Side-chain swaps in a minibinder against a CIA30 domain protein

The target, an NADH:ubiquinone oxidoreductase intermediate-associated protein 30 (CIA30) domain-containing protein from a Marinilabiliales bacterium, possibly one domain of it: MINLILIINLLIIPPDYNYTIDFGQNKNGEDWVVVVDGVMGGLSTSSSLLSENTIHFKGNISLENNGGFAALRGPKNNMDYSAYSNLEIRYRSKGQAFGIRFLKWDQFFMPYLKKTFDETSWEWKTVNISLNEFKEYILNNERDKKIDANDFDDISRLGIIVSNKKEGDFELEIDYIKLN

The starting 94-residue minibinder: QKLNVKPTDKFEAIFDILEVLEKTEDKAIIRVKLTYDDDGDKEVFNLILYLKKEDDGVKVEYVQQENGDKTAAQPGEDSSSEVLKQLFEMAQAQ

The site is mostly loops. Target F108, F109, M110, I138 and L139 offer hydrophobic surface, M40, N66 and F69 form another patch, and R73, R101, N141 and R143 supply polar partners. Every structure and binding outcome here is computed, and none is measured.

Swapped positions always belong to the binder, and the residues they touch to the target. Each round is compared with the current lead, initially the starting design, and swaps carry forward only when they produce a new lead.

1. Problem: Binder Y62 rests against target N66. What does Y to Q at position 62 do? Solution: Predicted affinity increases, and this becomes the current lead. Q62 hydrogen-bonds to the backbone of N66, suggesting that a flexible amide suits this loop better than a bulky ring.

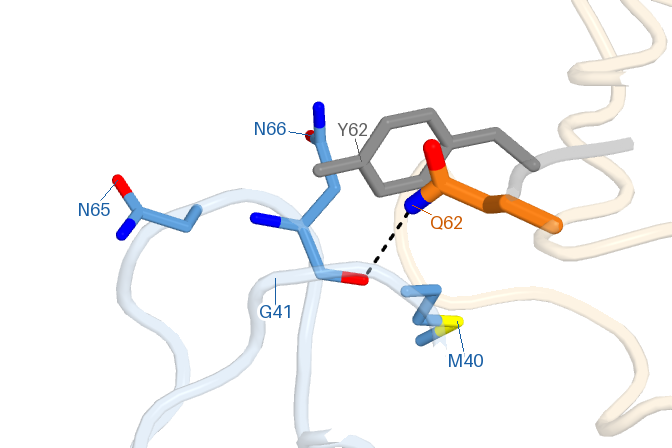
Y to Q at position 62 near target M40, N65 and N66, with the old side chain gray, the new one orange and target residues blue. Throughout, dashed lines are the polar contacts of just the one model drawn; some don't hold up in repeat predictions, and the text doesn't count them.

2. Problem: Binder F11 lies against target F109 and M110. How does F to L at position 11 fare? Solution: Predicted affinity is about the same, so the lead stays. L11 only grazes W105 and M110, which suggests that the ring's close fit is dispensable here.

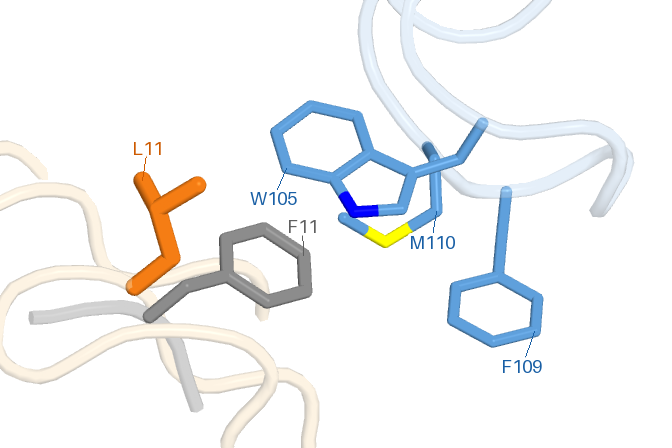
F to L at position 11, with target W105, F109 and M110.

3. Problem: Binder E77 forms salt bridges with target R73 and R157, while D78 brushes D106 and Q107. What follows from E to W at position 77 with D to R at position 78? Solution: The pair is expected to hurt. W77 meets F108 and R78 meets V39, but the salt bridges are gone. Removing two acids and adding a positive charge near target arginines is a likely cost.

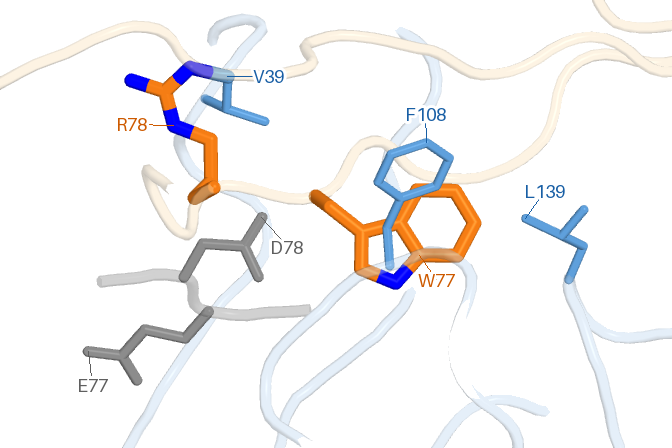
E to W at position 77 and D to R at position 78, with target V39, F108 and L139 and the old binder overlaid on the new pose.

4. Problem: Binder D41 pairs with target R143, and E61 lightly touches V39 and M40. What about D to N at position 41 with E to D at position 61? Solution: This is computed to be unfavorable. The neutral N41 only skims R143, and D61 only skims M40. The lost salt bridge is a plausible cause, though neither swap is tested alone.

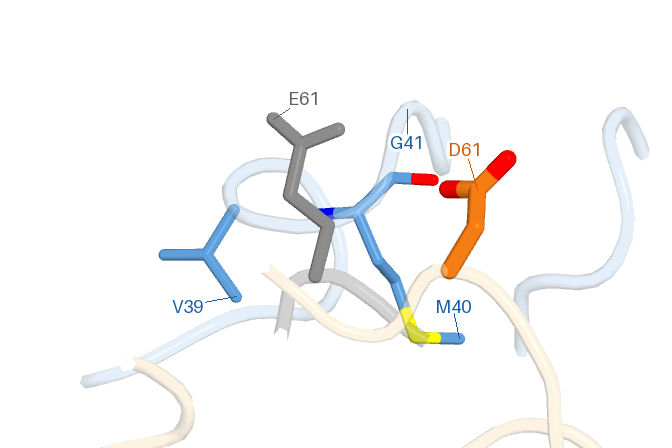
E to D at position 61, with target V39, M40 and G41.

5. Problem: Binder V5 grazes target F109, and F11 contacts F109 and M110. What comes of V to S at position 5 with F to M at position 11? Solution: The swaps are predicted to weaken binding. S5 has no lasting contact, and M11 moves to P111. Thinner hydrophobic cover for F109 may matter, but since leucine is tolerated at 11, losing the ring is an incomplete explanation.

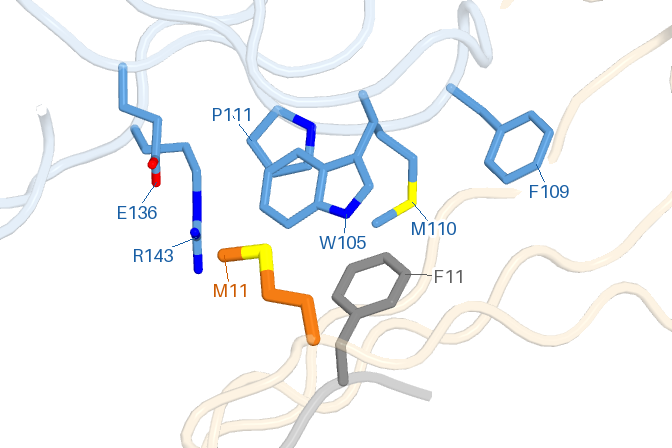
F to M at position 11, with target W105, F109, M110 and P111.

6. Problem: Binder A73 brushes target N140, while Q74 touches F69 and hydrogen-bonds to R101. What happens with A to S at position 73 and Q to M at position 74? Solution: They are predicted to strengthen binding, and both enter the current lead. S73 hydrogen-bonds to the N66 backbone and touches F69, while M74 settles against L139 and N140. A small polar anchor beside a flexible hydrophobic chain seems to suit these loops, though the credit cannot be divided.

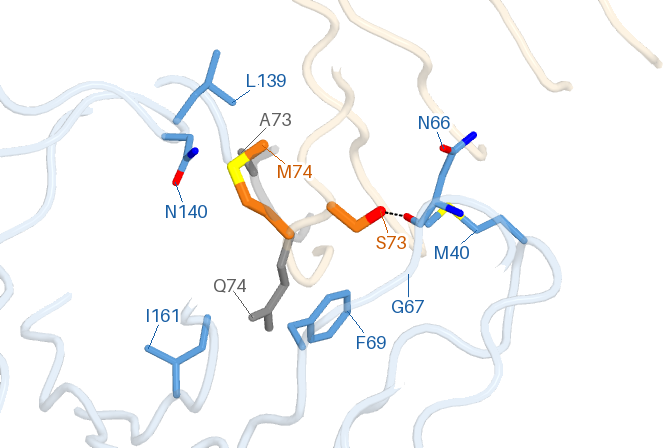
A to S at position 73 and Q to M at position 74, with target N66, F69, L139 and N140.

7. Problem: Binder K33 has no lasting target contact, and Q62 now lies against V39 and F69. How do K to R at position 33 and Q to Y at position 62 perform? Solution: Predicted affinity decreases sharply, and the binder shifts. R33 also stays clear of the target, while Y62 only grazes M40. Given round 1, the tyrosine is the likelier cause.

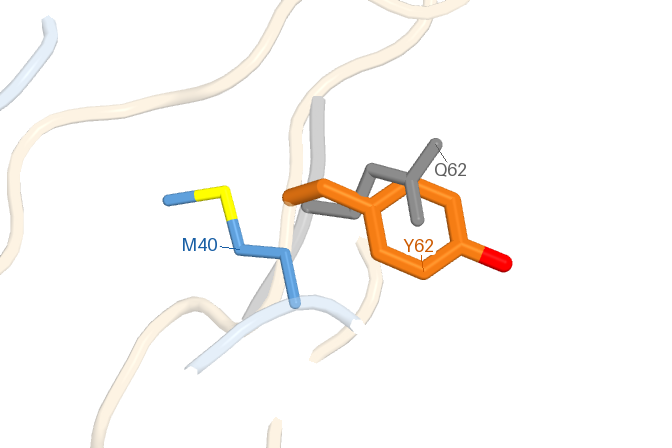
Q to Y at position 62, with target M40 and the old binder overlaid on the new pose.

8. Problem: Binder L34 lightly touches target F109 and L139, and E43 hydrogen-bonds to N141. What results from L to R at position 34 with E to H at position 43? Solution: The pair is computed to be strongly unfavorable. The binder cannot be placed reliably, so its new contacts are unknown. A charge beside hydrophobic residues and the loss of an acid near R143 are both possible reasons.

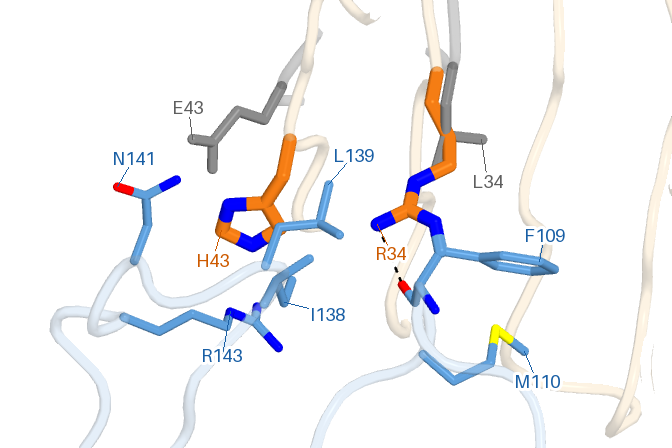
L to R at position 34 and E to H at position 43, with target F109, L139, N141 and R143.

9. Problem: Binder F45 sits against target I138, L139 and N141. What is the effect of F to Y at position 45? Solution: The swap is expected to hurt. Y45 keeps all three partners, so its own contacts do not explain the result. Elsewhere, binder E43 loses its hydrogen bond to N141.

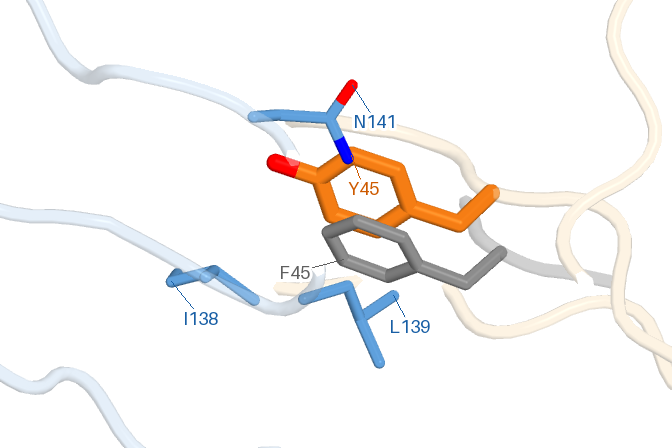
F to Y at position 45, with target I138, L139 and N141.

10. Problem: Binder P75 nestles against target F69 and I161. How does P to V at position 75 turn out? Solution: Predicted affinity decreases, and the binder moves. V75 leaves both partners and only brushes R101. Proline's ring probably provides a compact hydrophobic contact while also holding the backbone in shape.

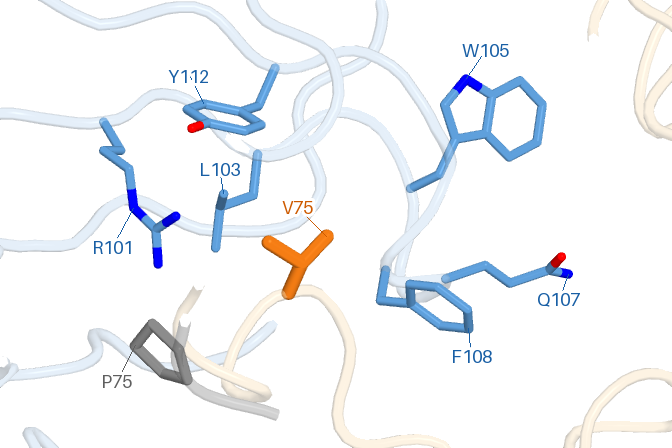
P to V at position 75, with target R101, L103 and F108 and the old binder overlaid on the new pose.

11. Problem: Binder E43 hydrogen-bonds to target N141, and Q62 contacts V39 and F69. What do E to P at position 43 and Q to T at position 62 bring? Solution: They are predicted to weaken binding, and the pose changes. P43 skims I138 and R143, while T62 has no stable partner. Threonine may be too short, and proline may disturb its strand as well as removing the hydrogen bond.

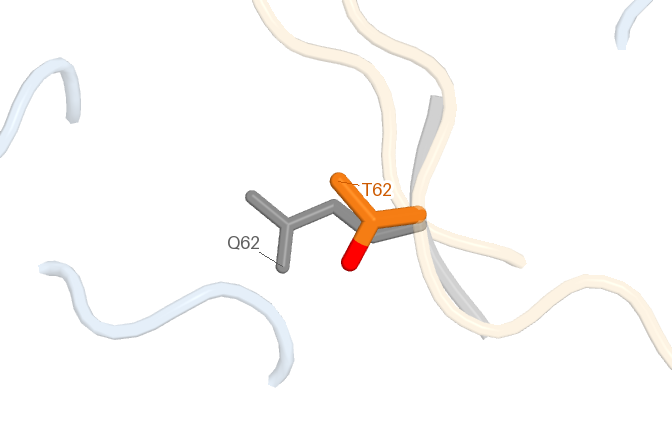
Q to T at position 62, with the old binder overlaid on the new pose and no target residue near enough to draw.

12. Problem: Binder F15 touches target F108 and F109. E77, though near the like-charged D106, now hydrogen-bonds to the backbone of Q107 and F108. What about F to W at position 15 with E to I at position 77? Solution: Predicted affinity decreases greatly, with a shifted pose. W15 retains only F109, and I77 rests on D106. Isoleucine's side chain cannot form those hydrogen bonds, and the larger ring may also fit poorly.

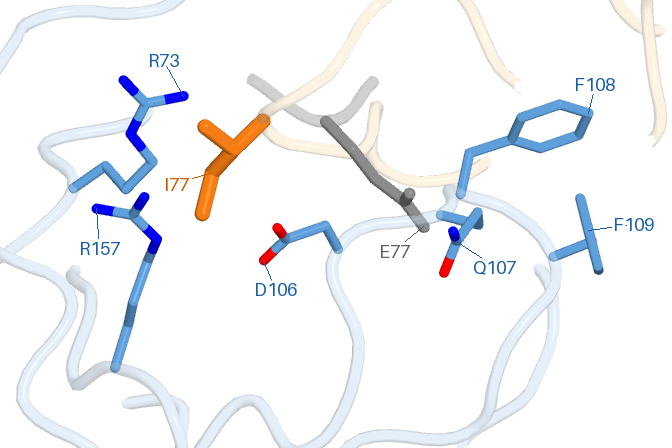
E to I at position 77, with target D106, Q107, F108 and R157.

13. Problem: Binder E43 hydrogen-bonds to target N141. What does E to I at position 43 do alone? Solution: It is computed to be unfavorable. I43 leans on R143 but offers neither a hydrogen bond nor a countercharge. Together with the histidine and proline rounds, this suggests that an acid suits the spot.

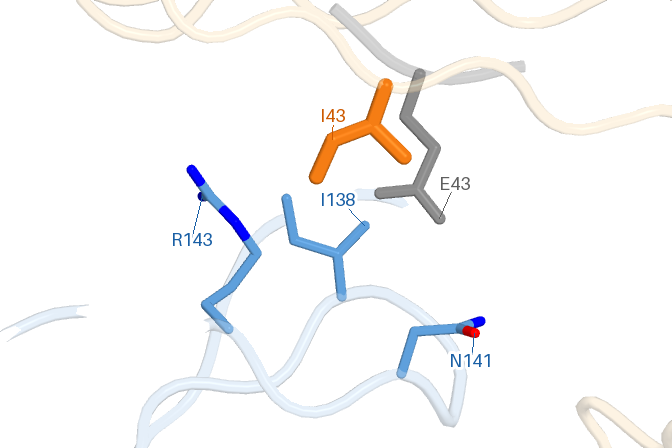
E to I at position 43, with target I138, N141 and R143.

14. Problem: Binder Q62 contacts target V39 and F69, and E77 bonds to the backbone of Q107 and F108. How do Q to Y at position 62 and E to D at position 77 fare? Solution: They are expected to hurt considerably, and the binder shifts. Y62 bonds to the M40 backbone and touches N66. D77 pairs with R157 but loses the backbone bonds and remains near D106. Aspartate may lack reach, although the tyrosine could account for the drop.

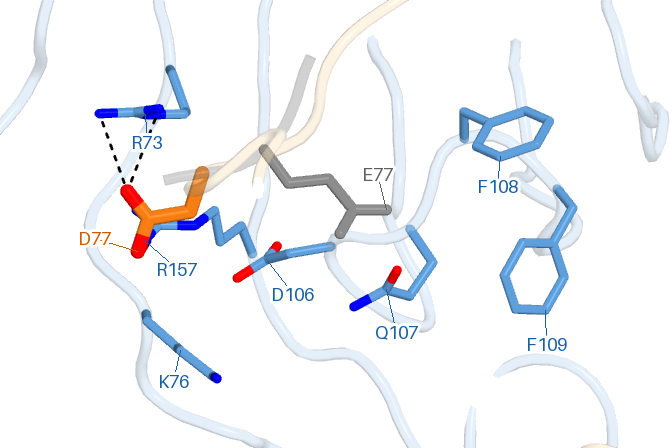
E to D at position 77, with target D106, Q107, F108 and R157.

15. Problem: Binder Y36 lies against target I138, and V63 against F108. What follows from Y to I at position 36 with V to I at position 63? Solution: The pair is expected to help and joins the current lead. Both isoleucines keep the same partners, and binder Q64 gains contact with N66. A snugger hydrophobic fit is plausible, but the contacts do not show which swap matters.

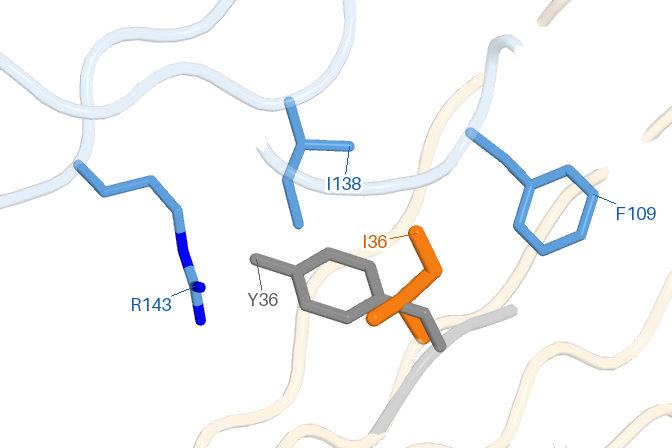
Y to I at position 36, with target F109, I138 and R143.

16. Problem: Binder F45 touches target I138, L139 and N141, and A72 touches N140. What happens with F to Y at position 45 and A to I at position 72? Solution: Predicted affinity is essentially unchanged, and the lead stands. Y45 keeps its partners, while I72 adds K165. Either the isoleucine offsets the tyrosine, or this lead tolerates the hydroxyl better.

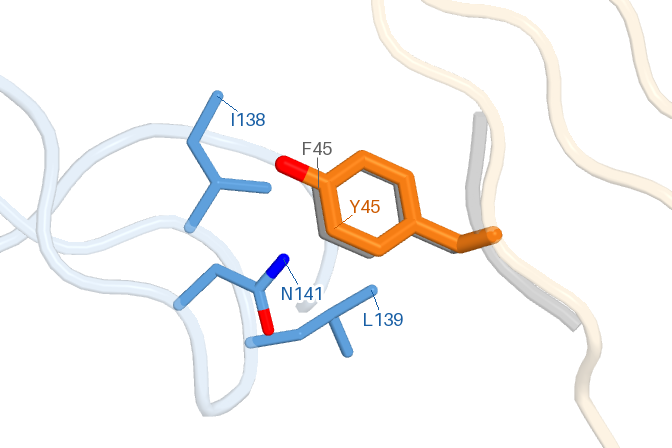
F to Y at position 45, with target I138, L139 and N141.

17. Problem: Binder A72 rests on target N140. What does A to I at position 72 do alone? Solution: The swap is computed to be roughly neutral and is not kept. I72 again touches N140 and K165, polar neighbors that probably give little reward for hydrophobic bulk. This suggests that Y45 costs little in round 16.

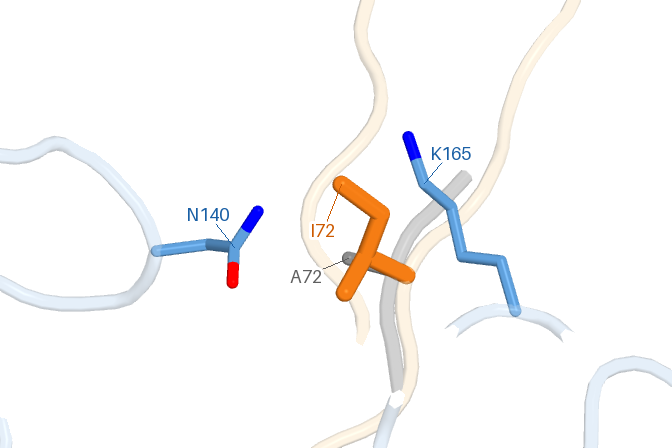
A to I at position 72, with target N140 and K165.

18. Problem: Binder F45 contacts target I138, L139 and N141, and Q64 contacts M40 and N66. What comes of F to Y at position 45 with Q to K at position 64? Solution: Predicted affinity decreases, and the pose shifts. Y45 keeps its partners, and K64 hydrogen-bonds to N66 but leaves M40. Binder T71 and S73 lose their hydrogen bonds to K165 and N66. Round 16 points toward the lysine, though round 9 keeps the tyrosine in doubt.

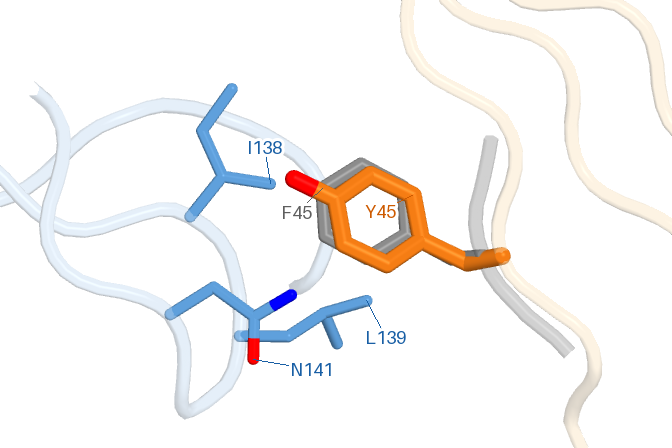
F to Y at position 45, with target I138, L139 and N141.

The best design is the lead from round 15, which carries I36, Q62, I63, S73 and M74. Its interface is modelled with confidence, and its predicted affinity is far higher than that of the start.

Its sequence: QKLNVKPTDKFEAIFDILEVLEKTEDKAIIRVKLTIDDDGDKEVFNLILYLKKEDDGVKVEQIQQENGDKTASMPGEDSSSEVLKQLFEMAQAQ

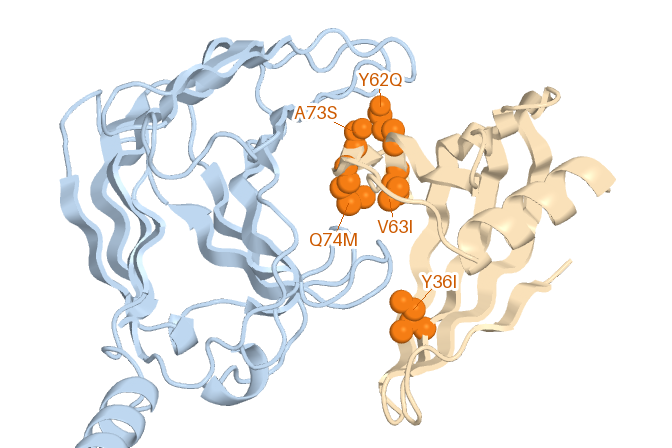
The final complex, with the target pale blue, the binder pale orange and the side chains that differ from the start as orange spheres.

The predictions favor a hydrophobic binder face with well-placed polar anchors. Binder P7, F11, A13, F15, L49, V60, I63 and V83 cover target F108 and F109, while I36, F45, L47 and M74 cover I138 and L139. Binder P75 suits target F69 and I161. Near the target's M40 and N66 loops, the favored binder residues are neutral and polar: glutamine at 62 and 64, and serine at 73. Acids appear to suit binder positions 38, 41 and 43 near target N141 and R143, and positions 77 and 78 near R73, R157 and the F108 backbone, although several of these preferences rest on paired swaps or contacts alone.

The predictions disfavor tyrosine at binder position 62, valine at 75 and replacing the glutamates at 43 or 77. Less certainly, they disfavor added positive charge at 34, 64 or 78. Leucine at 11 and isoleucine at 72 are tolerated without predicted gain, and tyrosine at 45 is at best neutral.